Engineer: The target is a WYL domain-containing protein from Staphylococcus aureus: MHLQELESKFIKKMYIDPLLSTNRIFEKLKMTIKLRVHESIVERLLDFCDYDSFRQENNRYYVVDFPFIDNSYYFGLILSFGDKCEVIEPTEIRNKMKQTIKKMADNYK

The starting binder is a nanobody, numbered sequentially along its chain: QVQLQESGGGLVQAGGSLRLSCAVSGIRVRTAFNYWYRQAPGKQRELVAIIAGGRYTEYADSAKGRFTISRDNTKNTVYLQMDNLKPEDTAVYYCNASKGGSNYWGQGTQVTVSS

Modelled complex:
């Protein structure tokens, strides 16, 4: 079987069952991230995290493991909390957030 | 102990509607990833719909515009509203909940769409 024919079979399989493709993409993007959050937004996060998963870091801040999808919807959600929410880990997501914020700040220079 | 129980399946004519329910105990649906899958005879199990925190939803192309996933956090129940059903939708439908790295499955409910 030619390499080009092998690739064609693989592409046809993905085309015939696009749900299989979507599921594989979703599971790759699904992860847990660690957030530092100001107490004022804890109630807004209860649609994502159980109350007992928040760990108090200091008088005004908590740390929580947040179920996250690496897509524009979830990045937008995190950004919507402004300076009340910081991505601590994983480093990949923290760095993506830093780059986005830098670009946003450049729009206002 | 986490348990998932599907209901609402049955026989329906093409063009008809059904609503599937998945009653969940042992975890909160509000904070879980919830899925509907289906499996027709001789075919692989396929994802139909996803609902996650913040009302985030995704659908397979075959379900878009016809199926709606939702949940009732008070009843701790996940739903799949299926409209304009086609014979190709005939399958056993399974709900799944994912939380804390664990996956929980129901036993399935049969949906049969006659032409």
């Amino acid at each position: 079987m030619h390499l080009q024919e092998l690739e064609s079979k693989f592409i046809k399989k993905m085309y015939i069952d696009p749900l299989l493709s979507t599921n594989r993409i979703f599971e790759k993007l699904k992860m847990t991230i660690k957030l530092r959050v100001h107490e004022s937004i804890v109630e807004r996060l209860l649609d994502f995290c159980d109350y007992d998963s928040f760990r108090q870091e200091n008088n005004r801040y908590y740390v929580v493991d947040f179920p996250f999808i690496d897509n524009s919807y979830y990045f937008g959600l995190i950004l919507s909390f402004g300076d009340k929410c910081e991505v601590i880990e994983p480093t990949e997501i923290r760095n993506k957030m830093k780059q986005t914020i830098k670009k946003m700040a450049d729009n206002y220079k | 102990q986490v348990q998932l129980q599907e209901s609402g399946g049955g026989l329906v004519q093409a063009g008809g509607s059904l609503r599937l329910s998945c009653a969940v105990s042992g975890i909160r649906v509000r904070t879980a990833f919830n899925y509907w899958y289906r499996q027709a005879p001789g075919k692989q199990r396929e994802l139909v719909a996803i609902i996650a925190g913040g009302r985030y939803t995704e659908y397979a192309d075959s379900a878009k515009g016809r199926f709606t996933i939702s949940r009732d956090n008070t009843k701790n129940t996940v739903y799949l509203q299926m409209d304009n059903l086609k014979p190709e939708d005939t399958a056993v439908y399974y709900c799944n909940a994912s939380k804390g790295g664990s996956n929980y499955w129901g036993q399935g409910t049969q949906v049969t769409v006659s032409s």

Where do they meet?

Analyst: The site includes the target's helical residues N23, F26 and E27, strand residues K30 and P67 to I69, the aromatic pair Y73 and Y74, and an acidic patch at D47 and D50. Every verdict on binding here is a prediction from a computed structure, with nothing measured.

Engineer: The first trial makes Y35F and Y56V. Binder Y35 rests on target F26 and hydrogen-bonds to E27 and K30, while Y56 lies against target I69, Y73 and Y74 and bonds to N71. Is weaker binding predicted than at the start?

Analyst: Yes, much weaker binding is predicted, with no reliable pose. Both hydroxyls go, and valine probably cannot cover the aromatic patch.

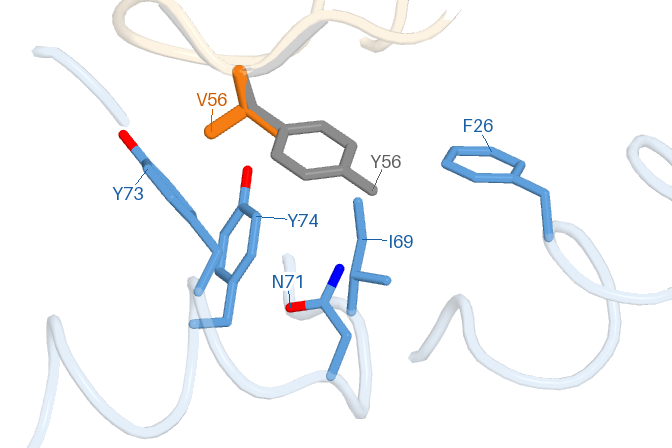
Y56V near target I69, Y73 and Y74, with old side chain gray, new orange and target blue. Each close-up shows one of several predicted models, with close polar atoms joined by dashes; some don't hold up in repeat predictions, and the text doesn't count them.

Engineer: Next, R28S and G54R in the starting design, still the current lead. Binder R28 grazes target D50, and G54's backbone bonds to target Y73. Is predicted affinity enhanced?

Analyst: No, sharply diminished. The model cannot place the binder confidently; arginine may crowd a turn suited to glycine.

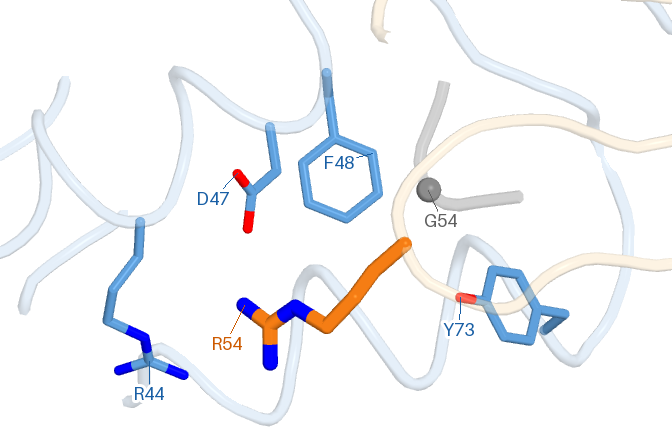
G54R near target D47, F48 and Y73.

Engineer: Take R28K, F33L, G53T and Y56R. Binder F33 nestles among target F26, K30, P67 and I69, and G53 skims target D47, F48 and Y74. Is the result predicted to be stronger or weaker?

Analyst: Far weaker, by prediction, with no dependable pose. Removing two rings from a largely hydrophobic surface is a plausible cause.

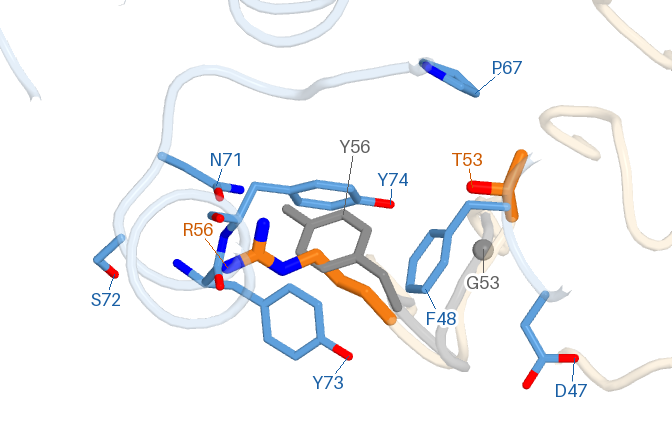
Y56R and G53T near target F48, Y73 and Y74.

Engineer: What do F33Y and Y56L, at those same two rings, do to the complex?

Analyst: They are predicted to weaken it greatly, leaving its arrangement uncertain. The added hydroxyl may not fit, or leucine may replace tyrosine poorly.

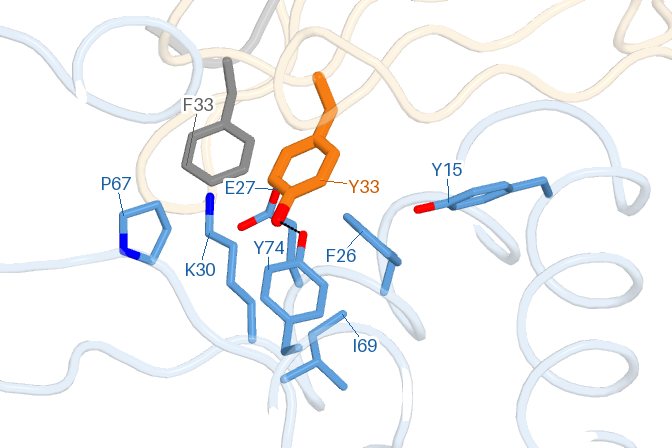
F33Y near target F26, K30 and P67.

Engineer: Now R28K, T31N, F33V and G53D. Binder T31 sits against target F48, C49 and D50, hydrogen-bonding to D50. Would you anticipate a loss in predicted affinity?

Analyst: Yes, a large one, and no convincing pose emerges. Valine could leave a cavity, and aspartate could repel target D47.

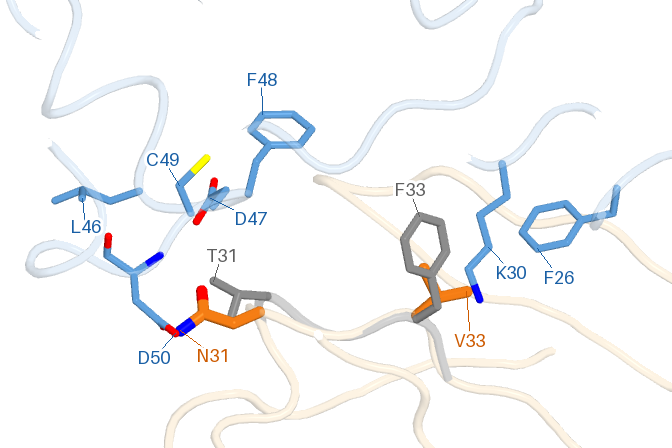
F33V and T31N near target F26, F48 and D50.

Engineer: Consider R28N, R30H, F33W and G53Y. Binder R30 forms a salt bridge with target D47. Is predicted affinity enhanced?

Analyst: No, diminished, though less severely. The pose is unresolved. Two positive charges vanish beside the acidic patch, which may matter, as may the added bulk.

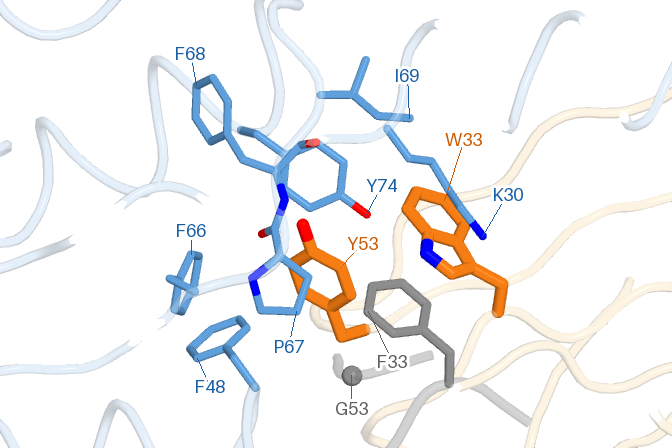
G53Y and F33W near target F48, P67 and Y74.

Engineer: With R28Y, G53N, G54N and S98Y, where binder S98 hydrogen-bonds to target K30, is a stronger or weaker binder expected?

Analyst: Much weaker is the prediction, without a trustworthy pose. Replacing both CDR2 glycines may distort that loop.

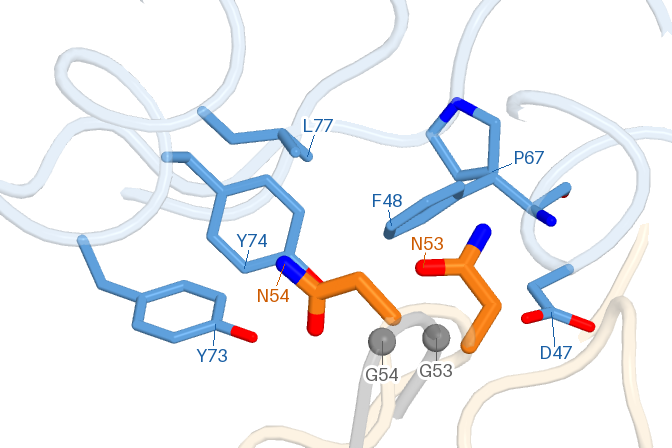
G54N and G53N near target D47, Y73 and Y74.

Engineer: Binder A52 only brushes target Y74, near G54's bond to Y73. What do A52M and G54T do?

Analyst: They weaken the modeled complex severely, and it finds no clear arrangement. Perhaps this turn has little spare room.

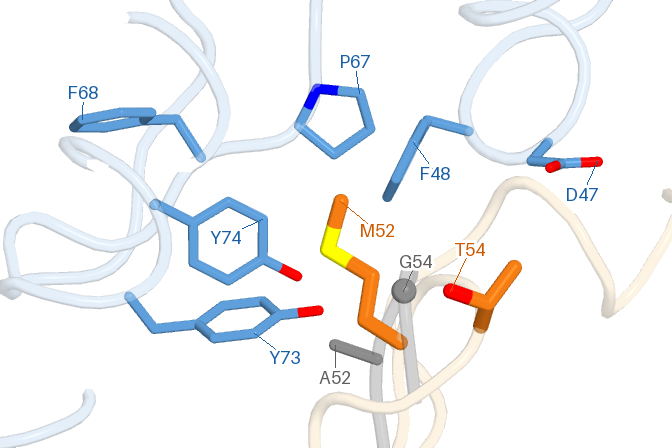
G54T and A52M near target F48, Y73 and Y74.

Engineer: G54S and Y56L both change binder residues touching target Y73. Is poorer binding expected?

Analyst: Yes, far poorer binding is expected, with the placement again uncertain. Even serine restricts a glycine's backbone, though losing the tyrosine could suffice.

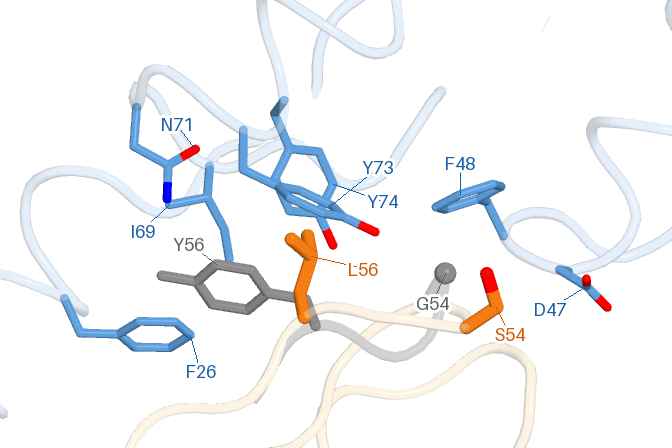
Y56L and G54S near target N71, Y73 and Y74.

Engineer: Next come R28K, T31I, Y35D and I50M. Binder I50, like Y35, leans on target F26. Is predicted affinity enhanced?

Analyst: No, greatly diminished, and there are no reliable contacts to read. Isoleucine cannot keep threonine's hydrogen bond, and aspartate might repel target E27.

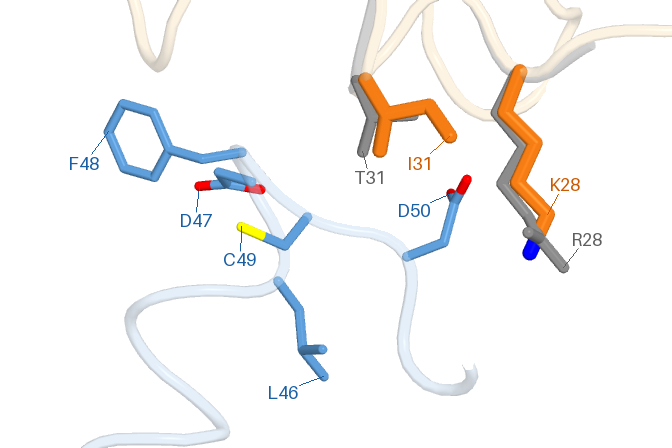
T31I and R28K near target F48, C49 and D50.

Engineer: Y35N, G54L, Y56N and S98A alter the binder's hydrogen-bonding partners for target E27, K30, N71 and Y73. Is the modeled complex stronger or weaker?

Analyst: Predicted to be much weaker, with no settled pose. So much changes that no single mutation can be blamed.

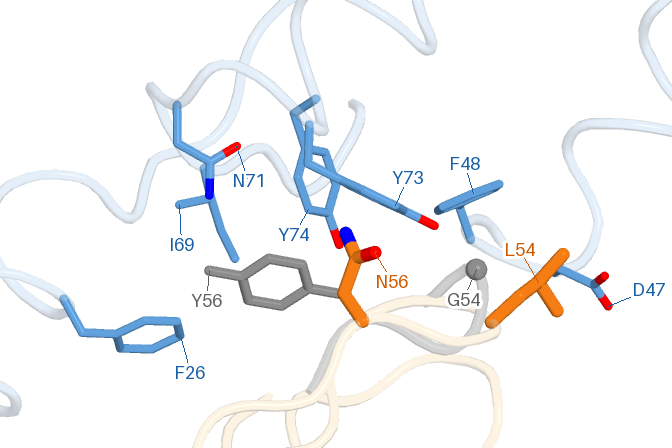
Y56N and G54L near target I69, Y73 and Y74.

Engineer: What do Y35V and I50M, both at residues resting on target F26, do to the complex?

Analyst: They are predicted to strengthen it, making this the current lead. Both still touch F26, and binder N103 gains a hydrogen bond to target K30. Tyrosine's hydrogen bonds go, as do binder G54's bond to target Y73 and Y56's contact with I69. The pair may fit around F26 better, but the contacts alone don't explain the gain.

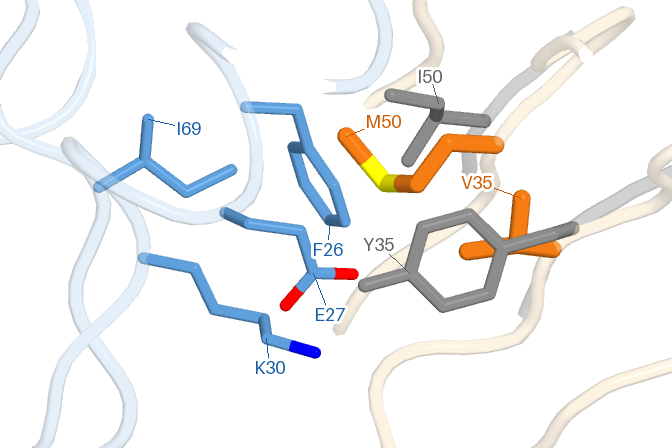
Y35V and I50M near target F26, E27 and K30.

Engineer: On that lead, take A32S and S98D. Binder A32 has no steady contact, and S98 bonds to target K30. Is weaker binding predicted?

Analyst: No, better binding is predicted, and this becomes the current lead. Binder D98 lies against target K30 and forms a salt bridge, while N103's bond disappears. Charge pairing plausibly helps, though binder S32, still without steady contact, could influence the loop.

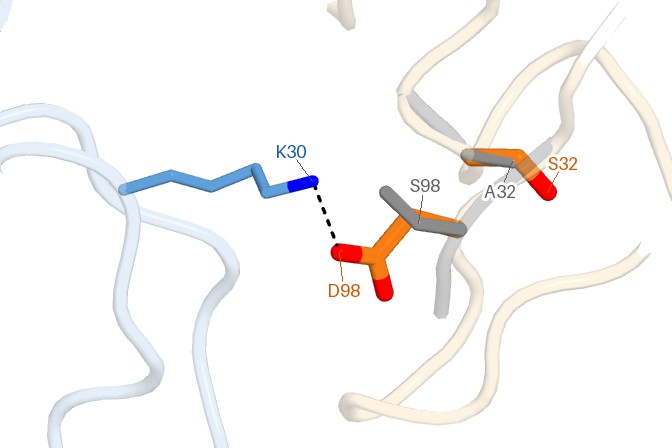
S98D and A32S with target K30.

Engineer: Now G53S and Y56E. Binder G53 skims target F48 and its neighbors, and Y56 covers the Y73 and Y74 patch. Is predicted affinity enhanced?

Analyst: No, heavily diminished, and the pose becomes unreliable. Glutamate probably suits that patch poorly, and serine may crowd the turn.

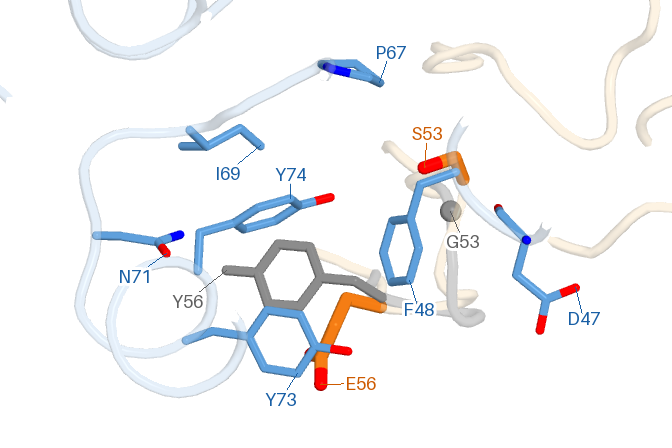
Y56E and G53S near target I69, Y73 and Y74.

Engineer: Consider R30H and D98S. In the current lead, binder R30 bonds to target L46's backbone, rests on D47 and pairs with D50; binder D98 pairs with target K30. Is the result predicted to be stronger or weaker?

Analyst: Far weaker is the prediction. Histidine keeps the L46 and D47 contacts, and serine hydrogen-bonds to target K30, but both salt bridges vanish. Losing them together is the likely cost.

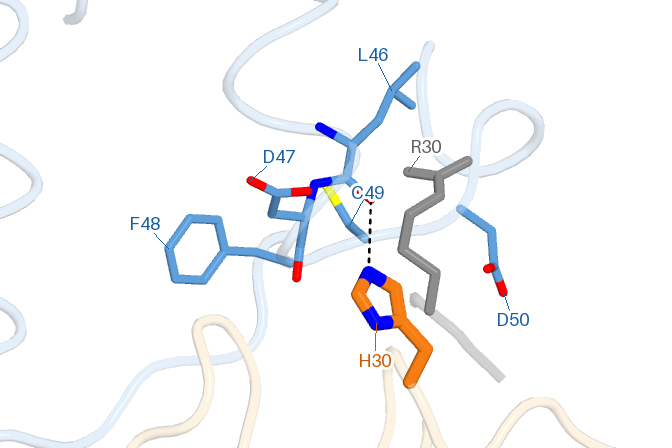
R30H near target L46, D47 and D50.

Engineer: What do R30Y and G100S do? Binder R30 has those same partners, and G100 has no steady one.

Analyst: They weaken the predicted complex greatly. Tyrosine merely grazes target L46, D47 and F48, and binder S100 makes no lasting contact. Binder R28 also loses a salt bridge to target D50, and Y37 its contact with N23. The acidic patch seems to need a positive partner.

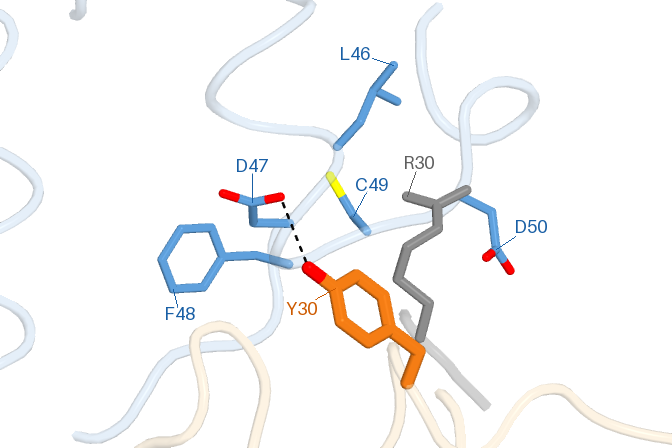
R30Y near target D47, F48 and D50.

Engineer: Next, R30K, R55G, D98S and N103S. Binder R30 and D98 hold their salt bridges, R55 has no steady contact, and N103 brushes target K30. Is weaker binding expected?

Analyst: No, better binding is expected, so it becomes the current lead. Binder K30 pairs with target D47, S98 bonds to target K30, and E58 gains a bond to target N71. Binder G55 and S103 make no steady contact. The aspartate at 98 is evidently dispensable here, and retaining charge at 30 may help, but no mutation is isolated.

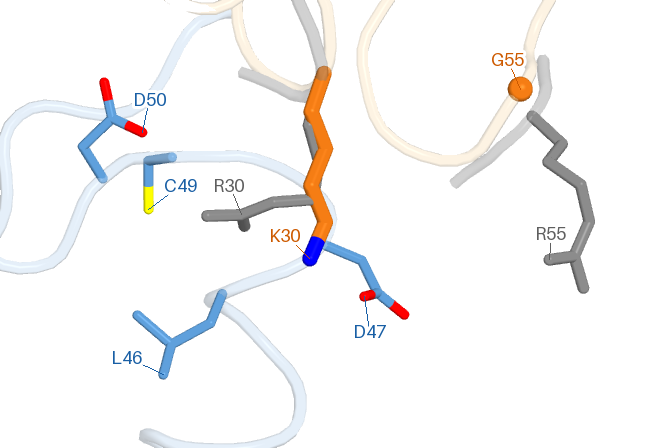
R30K and R55G near target D47 and D50.

Engineer: Take K30R and V35Y. Binder K30 pairs with target D47, and V35 touches target F26. Is predicted affinity enhanced?

Analyst: No, diminished. Arginine bonds to target L46's backbone and pairs with D50, and tyrosine bonds to target K30. However, binder F33 loses target F26 and F68, and R45 loses its backbone bond to target N23. The larger residues may shift the binder off its hydrophobic seat.

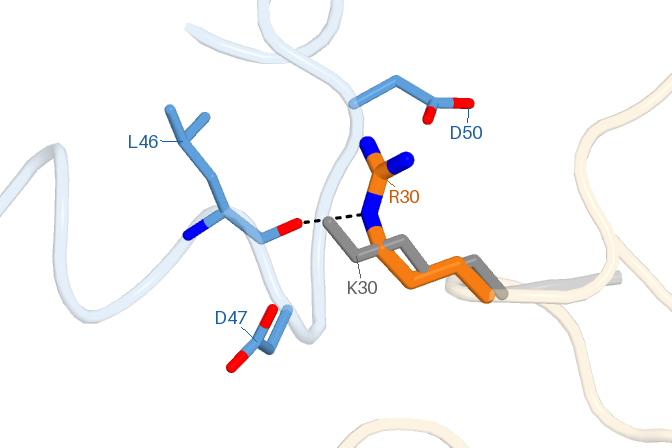
K30R near target L46, D47 and D50.

Engineer: Which design is best overall?

Analyst: The one carrying R30K, A32S, Y35V, I50M, R55G and N103S, with serine restored at 98. It has a confident modeled interface and is predicted to bind far better than the start: QVQLQESGGGLVQAGGSLRLSCAVSGIRVKTSFNVWYRQAPGKQRELVAMIAGGGYTEYADSAKGRFTISRDNTKNTVYLQMDNLKPEDTAVYYCNASKGGSSYWGQGTQVTVSS

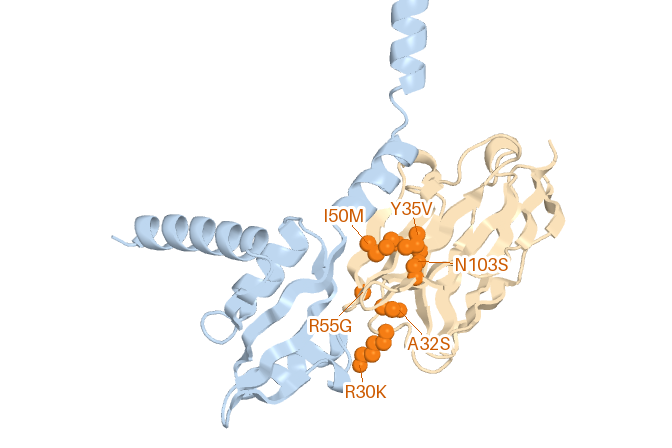
The final complex, target pale blue and binder pale orange, with changed side chains as orange spheres.

Engineer: What does this target want from a binder?

Analyst: The predictions favor hydrophobic cover for target F26 from binder F33, V35, L47 and M50, with F33 also reaching target P67 to I69. They favor binder Y56 against target Y73 and Y74, bonding to N71 alongside E58. Target D47 and D50 suit positive side chains at binder 28, 30 and 99, plus T31's hydroxyl. Target K30 accepts serine or aspartate at binder 98, and framework Y37, R45 and E46 hold the target helix around L19, N23 and E27.

They disfavor losing the charge at binder 30, replacing F33 or Y56, or adding side chains at G53 and G54. Those mutations always came in combinations, so each warning remains an inference.